# Side-chain replacements in a nanobody against a RelE/ParE toxin

The target was a bacterial RelE/ParE family toxin from a type II toxin-antitoxin system. The site was a mostly helical surface mixing charged and hydrophobic side chains.

Target sequence: MSLPVRTTRESDEQIRQIDDWWRTNRPTAPDLFLHELTTAFEIIGDAPYIGRAYRRSPIPATRRFLLAACRYHVYYVPQTSDVIVLAVWHARRGAGPPLRVS

Starting nanobody: QVQLVESGGGLVQVGGSLRLSCVVSGSVSFPALMGWYRQAPGKRREMVADIRVFGNINYAGSVKGRFTISRDNAKKTSYLQMNNVKPEDTGVYYCRLLAAKSYWGQGTQVTVSS

Structure prediction before any mutation:
């Protein structure tokens, strides 16, 4: 049984910005980011604990899943009836995403 | 089991209008992109317009201001409104849905006559 995957206002905006950047700066594979993201959401919905625990988050149970080709992480929290995507953030951006409680 | 079916193609006079529809059947858990592409004889298939997840819309430069893409999520349908058509708009128009897989329709012919 697959859990629905939901996004937040913040992760929506991050996804939009990354997709816009990818289309502009990777024109030979302009849809790669969205393709990996949709695949990741399907995987996370099917297996919510597949990502690595991310202990730097102020939000308990935060996990991190790598989009291997485009090199972004999906930060998310499995819940009883769904999965909440908190952020999408480049893997090599050292500070990590600005995660918040609320 | 996902299928895309285009309709609304046909013959249209230069300067006229035509509305294409694409109905999605089957279940898709996260549709990241819904779009329209076209292919003229002897040319590569090119993007015409798409709607990205969260509503971003992109148009090819050659159709901007003349074509409008929209969707009706309840009917699982994408629309391409073609206004002020030109001879170079002639071709086969394909609907695309990008999710975990990329899905394509069979195409609908649009012919612009003078």
């Amino acid at each position: 049984m697959s859990l629905p995957v939901r996004t937040t206002r913040e992760s929506d905006e991050q996804i939009r910005q990354i997709d816009d950047w990818w289309r502009t700066n990777r024109p030979t594979a302009p849809d790669l980011f969205l393709h990996e993201l949709t695949t990741a959401f399907e995987i996370i919905g099917d297996a919510p604990y597949i990502g690595r625990a991310y202990r730097r988050s102020p939000i308990p149970a935060t996990r991190r899943f790598l989009l291997a080709a485009c090199r972004y992480h999906v930060y998310y929290v499995p819940q009883t009836s769904d999965v909440i995507v908190l952020a999408v953030w480049h893997a090599r951006r050292g500070a990590g995403p600005p995660l918040r409680v609320s | 089991q996902v299928q895309l079916v285009e309709s609304g193609g046909g013959l249209v006079q230069v300067g006229g209008s035509l509305r294409l529809s694409c109905v999605v059947s089957g279940s898709v858990s996260f549709p990241a992109l819904m779009g329209w592409y076209r292919q003229a004889p002897g040319k590569r298939r090119e993007m015409v317009a798409d709607i990205r997840v969260f509503g971003n819309i992109n148009y090819a430069g050659s159709v901007k201001g003349r074509f409008t893409i929209s969707r009706d999520n309840a009917k699982k349908t994408s629309y391409l409104q073609m206004n002020n058509v030109k001879p170079e708009d002639t071709g086969v128009y394909y609907c695309r849905l990008l999710a975990a897989k990329s899905y394509w329709g069979q195409g609908t012919q649009v012919t612009v006559s003078s």

Every structure and outcome here came from prediction, and none from the laboratory. Numbering is sequential along each chain, rather than by an antibody convention. Each candidate was built on the current lead, initially the starting nanobody, and compared with it.

## 1. Leu33Ile + Phe54Ile

Binder Leu33 in CDR1 grazed target Asp31, while Phe54 in CDR2 packed against target Asp12 and Ile15. The predicted verdict was strongly destabilizing for binding. No reliable pose emerged. Losing the broad aromatic face may have mattered, but the replacements could not be separated.

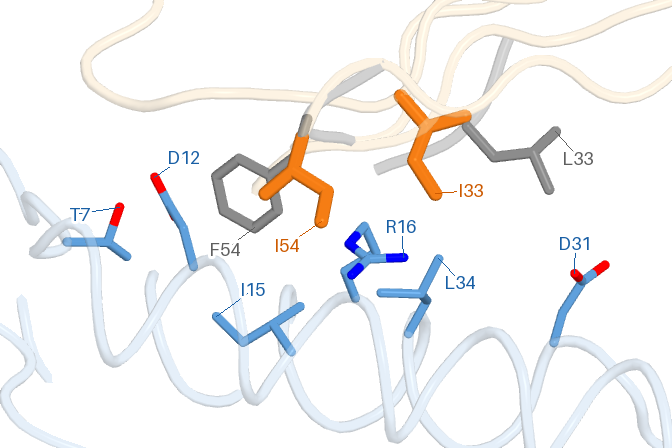
Leu33Ile + Phe54Ile near target Asp12, Ile15 and Asp31, with old side chains gray, new ones orange and target residues blue. Here and below, any dashes link polar atoms that lie close in one sampled model; the discussion ignores those that don't recur across predictions.

## 2. Phe54Arg + Ala99Glu

Binder Phe54 lay on target Asp12 and Ile15, and the backbone of CDR3 Ala99 hydrogen-bonded to target Thr38. This candidate was predicted to bind much worse. Its placement was uncertain, and either new charge could have been costly to bury.

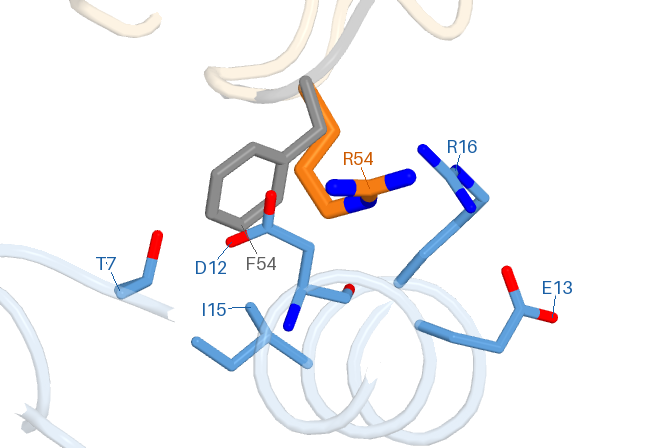
Phe54Arg, overlaid on the earlier pose, near target Asp12, Ile15 and Arg16.

## 3. Arg52Asp + Asn56Gln

In CDR2, Arg52 formed salt bridges with target Asp19 and Asp31 and packed on Arg23 and Leu34. Binder Asn56 touched target Arg16 and hydrogen-bonded to Asp20. Computed binding showed a large loss relative to the current lead, with no dependable pose. A carboxylate between acidic residues was the obvious suspect, although Gln56 may have contributed.

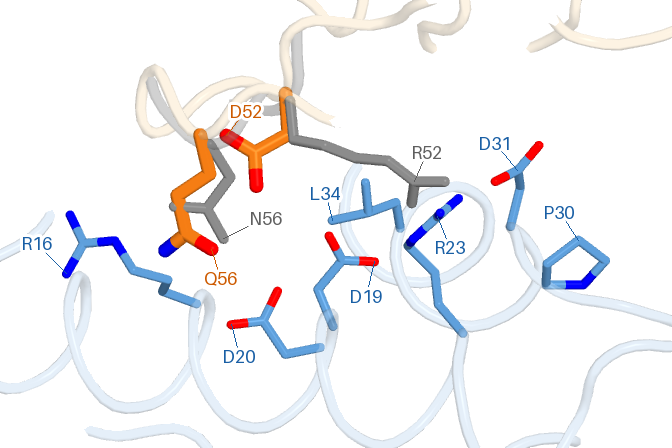
Arg52Asp + Asn56Gln, overlaid on the earlier pose, near target Asp19, Asp20 and Asp31.

## 4. Ala32Phe

Ala32 in CDR1 rested against target Leu34. Phenylalanine was predicted to destabilize the complex severely. The binder found no convincing position, perhaps because a space that suited a methyl group could not hold a ring.

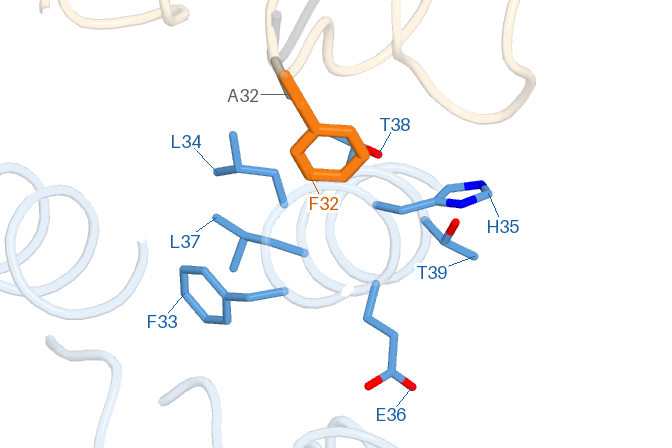
Ala32Phe, overlaid on the earlier pose, near target Leu34 and Thr38.

## 5. Arg96Phe

Arg96 in CDR3 formed a salt bridge with target Asp31. With phenylalanine there, the nanobody was expected to bind far less avidly than the current lead. No clear pose resulted, plausibly because a neutral ring could not compensate the acid's charge.

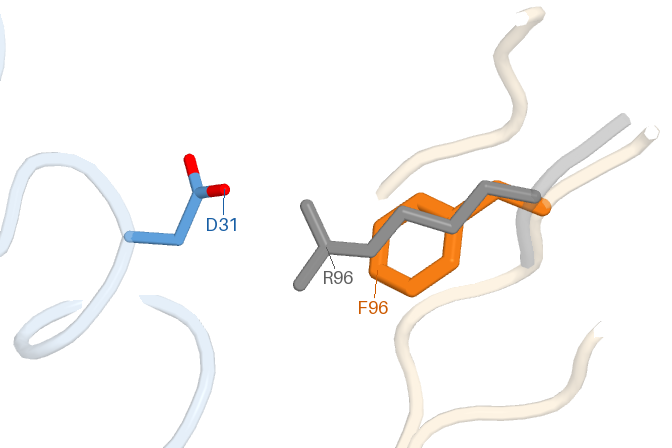
Arg96Phe beside target Asp31.

## 6. Asn56Ile

Binder Asn56 packed on target Arg16 and hydrogen-bonded to Asp20. The replacement boosted predicted affinity, and this candidate became the current lead. Ile56 kept the Arg16 contact without the hydrogen bond. A hydrophobic side chain probably suited arginine's aliphatic stem, and an exposed hydrogen bond, competing with water, may have been worth little.

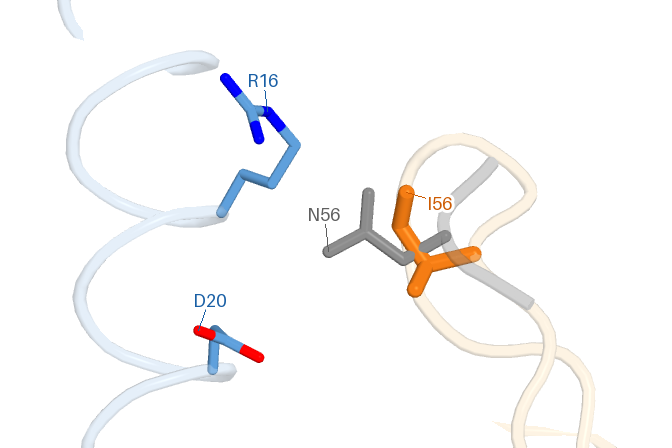
Asn56Ile near target Arg16 and Asp20.

## 7. Leu33Pro + Phe54Trp

In the current lead, Leu33 only brushed target Asp31, and Phe54 covered target Asp12, Ile15 and Arg16. The pair was computed to be highly destabilizing for binding and gave no trustworthy pose. Proline might have distorted the backbone, or tryptophan might have been too large.

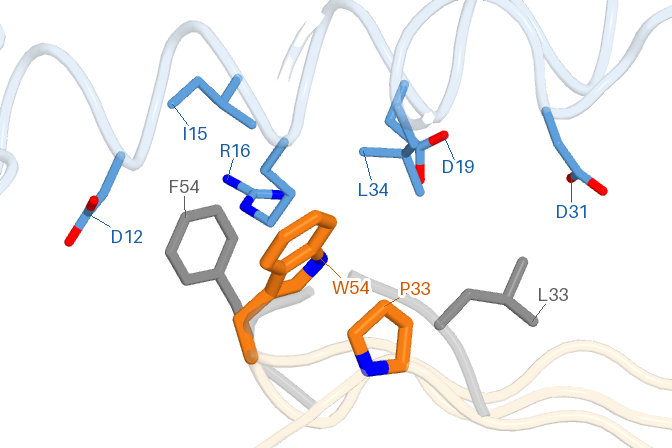
Leu33Pro + Phe54Trp, overlaid on the earlier pose, near target Ile15, Arg16 and Asp31.

## 8. Leu98Thr

Leu98 in CDR3 packed against target His35. The threonine candidate bound much worse in the prediction, and its interface was undefined. Shorter and more polar, threonine probably could not cover the histidine ring as leucine had.

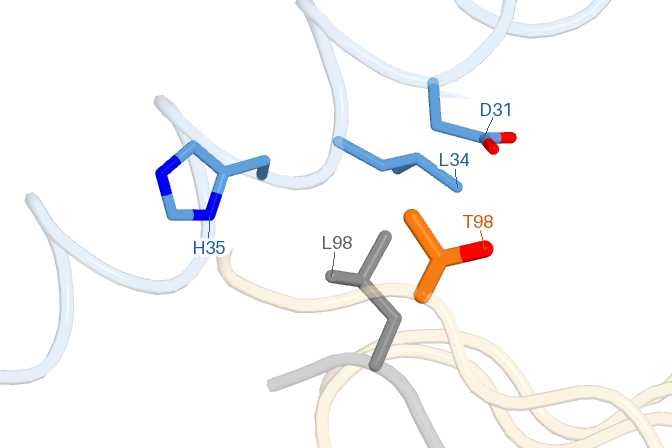
Leu98Thr near target Leu34 and His35.

## 9. Phe30Asn

Phe30 in CDR1 packed on target Thr38 and Phe41. Modelled binding fell far below that of the current lead. Asn30 still touched Phe41 and made a backbone hydrogen bond to Thr38. However, binder Ile56 lost its packing on target Arg16, and binder Ala99 its hydrogen bond to Thr38. Removing the ring may have loosened the fit across the site.

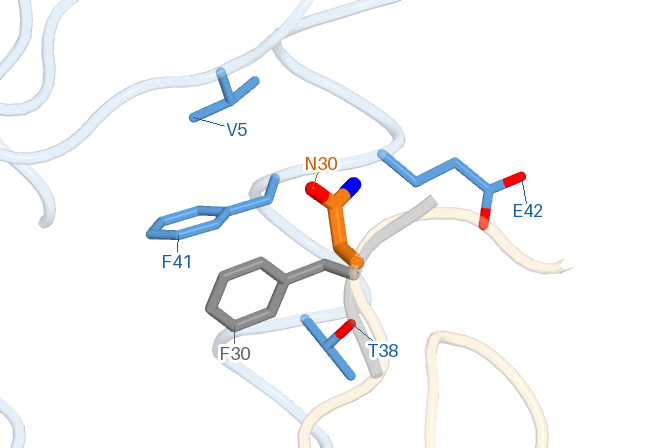
Phe30Asn near target Thr38 and Phe41.

## 10. Asn58Arg

Asn58 in CDR2 packed against target Arg23 and hydrogen-bonded to it. The computed outcome was a greatly destabilized complex, without a credible pose. The replacement likely traded a hydrogen-bond acceptor for repulsion between positive charges.

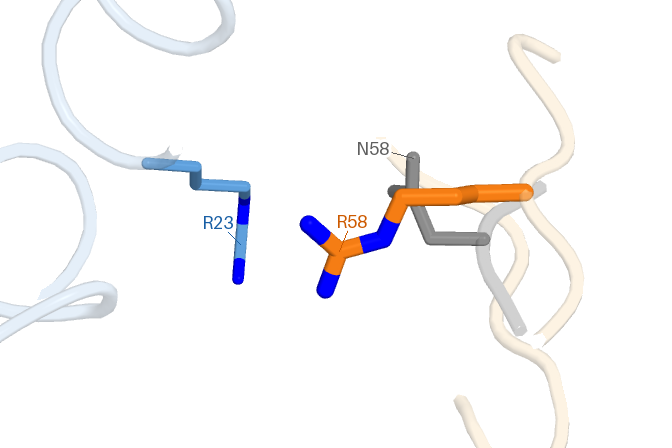
Asn58Arg beside target Arg23.

## 11. Ile56Trp + Arg96Tyr

Binder Ile56 lay on target Arg16, and binder Arg96 paired with target Asp31. This candidate was expected to bind far less avidly, and it could not be placed reliably. Losing the salt bridge may have sufficed, as with Arg96Phe, so tryptophan's own effect remained unknown.

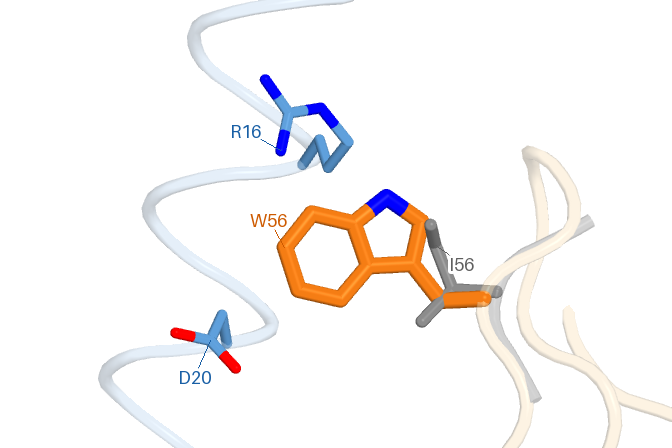
Ile56Trp, overlaid on the earlier pose, near target Arg16 and Asp20.

## 12. Arg96Ser

Serine replaced the binder arginine that paired with target Asp31. This badly compromised predicted affinity and left the pose unresolved. A small polar residue served no better than an aromatic one, suggesting that arginine's charge and reach were what mattered.

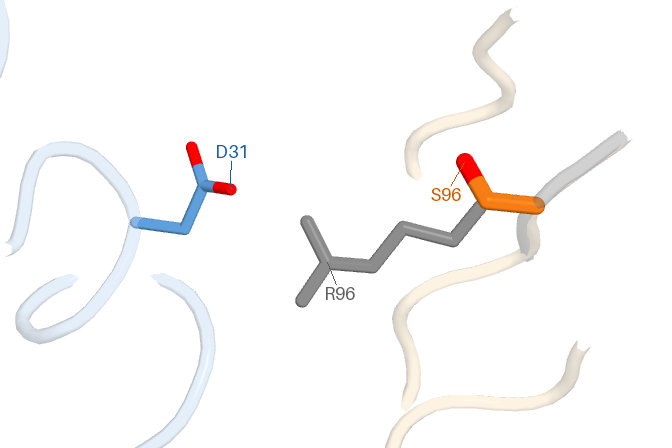
Arg96Ser, overlaid on the earlier pose, beside target Asp31.

## 13. Arg96Lys + Leu98Phe

These replacements altered the CDR3 residues contacting target Asp31 and His35, respectively. The modelled verdict was sharply destabilizing for binding, with no settled pose. Lysine retained the charge but not the guanidinium geometry, while phenylalanine added bulk; either could have been responsible.

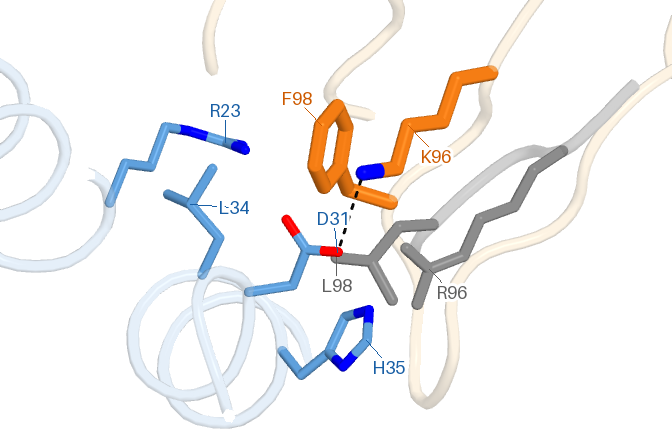
Arg96Lys + Leu98Phe near target Asp31, Leu34 and His35.

## 14. Leu98Phe

Here only Leu98, the binder's contact with target His35, was replaced. The candidate was predicted to bind much worse and lacked a reliable pose. Phenylalanine alone could therefore account for the previous result, leaving Lys96 unjudged. Taken with threonine, this suggested a need for leucine's particular size and shape.

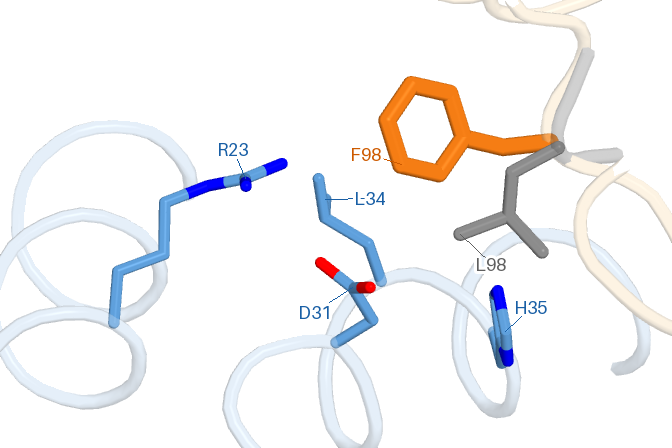
Leu98Phe near target Leu34 and His35.

## 15. Ala100Pro

Ala100 in CDR3 packed on target Glu42 and hydrogen-bonded through its backbone to His35. Predicted binding suffered a large loss against the current lead, and no firm pose appeared. Proline lacks an amide hydrogen and restricts the backbone, either of which could have disrupted that bond.

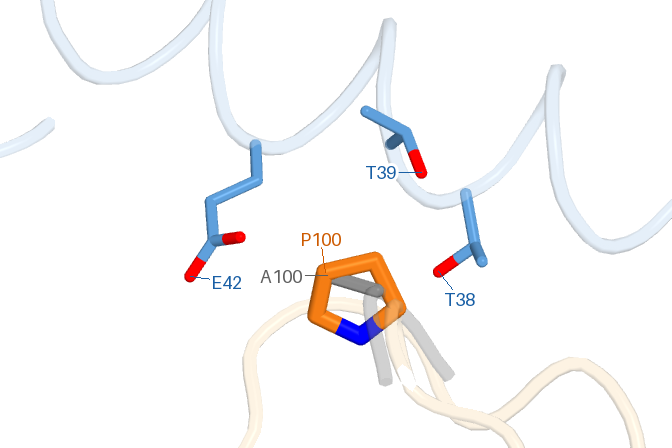
Ala100Pro near target Thr38, Thr39 and Glu42.

## 16. Arg52Lys

Binder Arg52 bridged target Asp19 and Asp31, hydrogen-bonded to the Pro30 backbone, and packed on Leu34 and the like-charged Arg23. Lysine was computed to destabilize the complex greatly, leaving its geometry uncertain. Charge alone was apparently insufficient: a guanidinium can engage partners over a wider span than a single amino group.

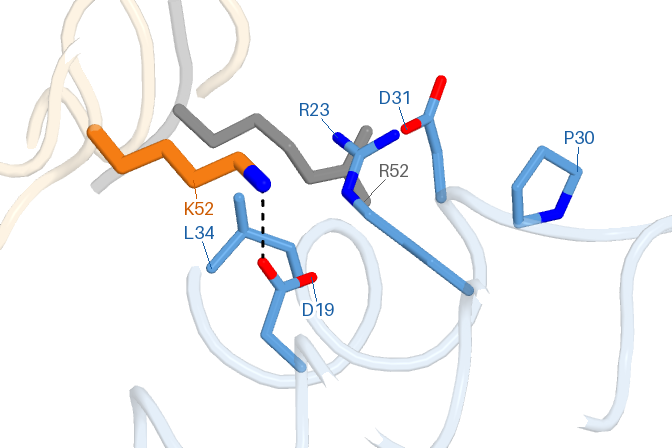
Arg52Lys near target Asp19, Pro30 and Asp31.

## 17. Phe30Asn + Val53Ile

Binder Phe30 packed on target Thr38 and Phe41, and Val53 in CDR2 touched target Leu34. The candidate was expected to bind more avidly and became the current lead, carrying both replacements forward.

Ile53 reached target Ile15 as well as Leu34, and binder Ala32 gained packing on Thr38. Asn30 made the same contacts as before and Ala99 again lost its hydrogen bond, but Ile56 stayed on Arg16. Since Phe30Asn alone had fared badly, Ile53 made the difference, probably by filling hydrophobic space. It was never tried alone, so whether Asn30 helped or was merely tolerated remained open.

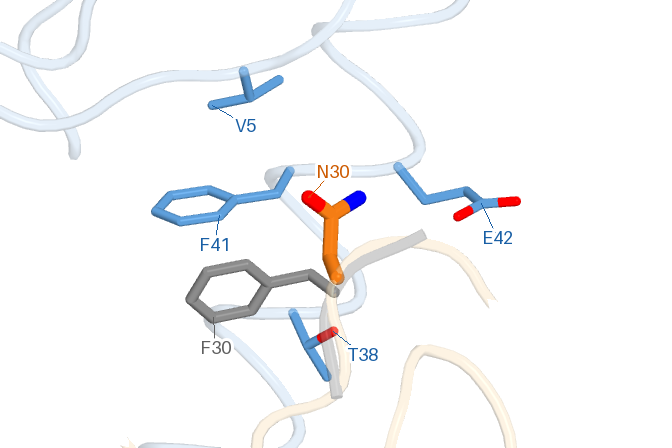
Phe30Asn near target Thr38 and Phe41.

## 18. Ser102Asp

Ser102 in CDR3 had no persistent contact with the target. Aspartate raised predicted affinity, and the replacement was kept. Asp102 made no lasting contact either, so the contacts did not explain the gain.

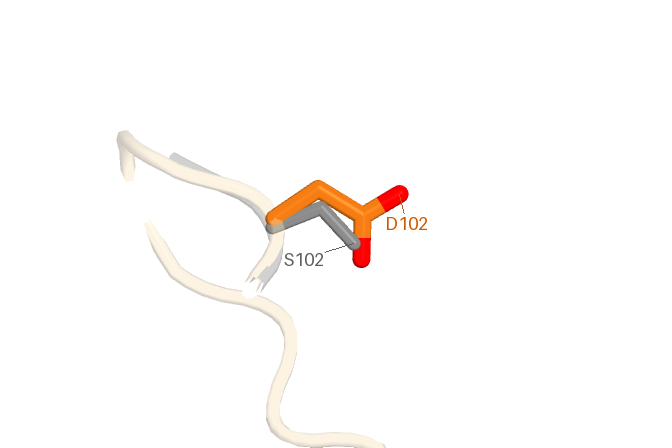
Ser102Asp, with no target residue close enough to be drawn.

## What the target wants from a binder

The best design combined Phe30Asn + Val53Ile + Asn56Ile + Ser102Asp. It was predicted to bind far better than the starting nanobody, with a confidently modelled interface.

Final nanobody: QVQLVESGGGLVQVGGSLRLSCVVSGSVSNPALMGWYRQAPGKRREMVADIRIFGIINYAGSVKGRFTISRDNAKKTSYLQMNNVKPEDTGVYYCRLLAAKDYWGQGTQVTVSS

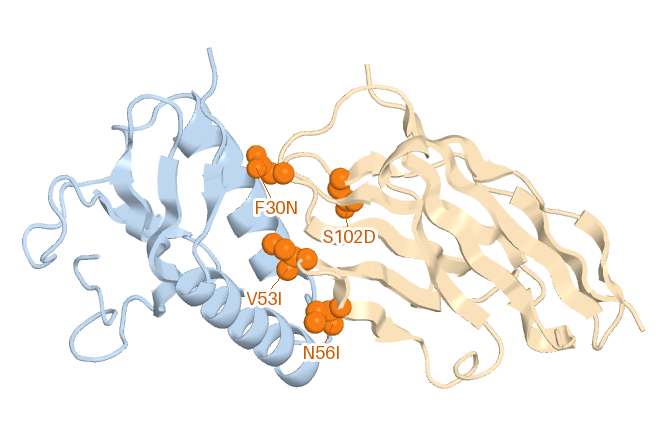
The final complex, with the target pale blue, the binder pale orange and the replaced side chains as orange spheres.

The predictions favored arginine at binder positions 52 and 96, the first spanning target Asp19 and Asp31 and the second pairing with Asp31. Beside this charged center, they favored isoleucine at 53 against target Ile15 and Leu34, isoleucine at 56 along Arg16, and leucine at 98 on His35. Phe54 remained over target Asp12, Ile15 and Arg16, although its alternatives were tried only in pairs.

The preferred design also kept a neutral hydrogen-bond partner, Asn58, facing target Arg23, a small Ala32 against Leu34, and Ala100 with its backbone bonded to His35. Asn30 was favored only alongside Ile53, and Asp102 for no evident structural reason. The predictions argued against added bulk at binder positions 32 and 98, a short polar residue at 98, positive charge at 58, proline at 100, and giving up either arginine, even for lysine at 52.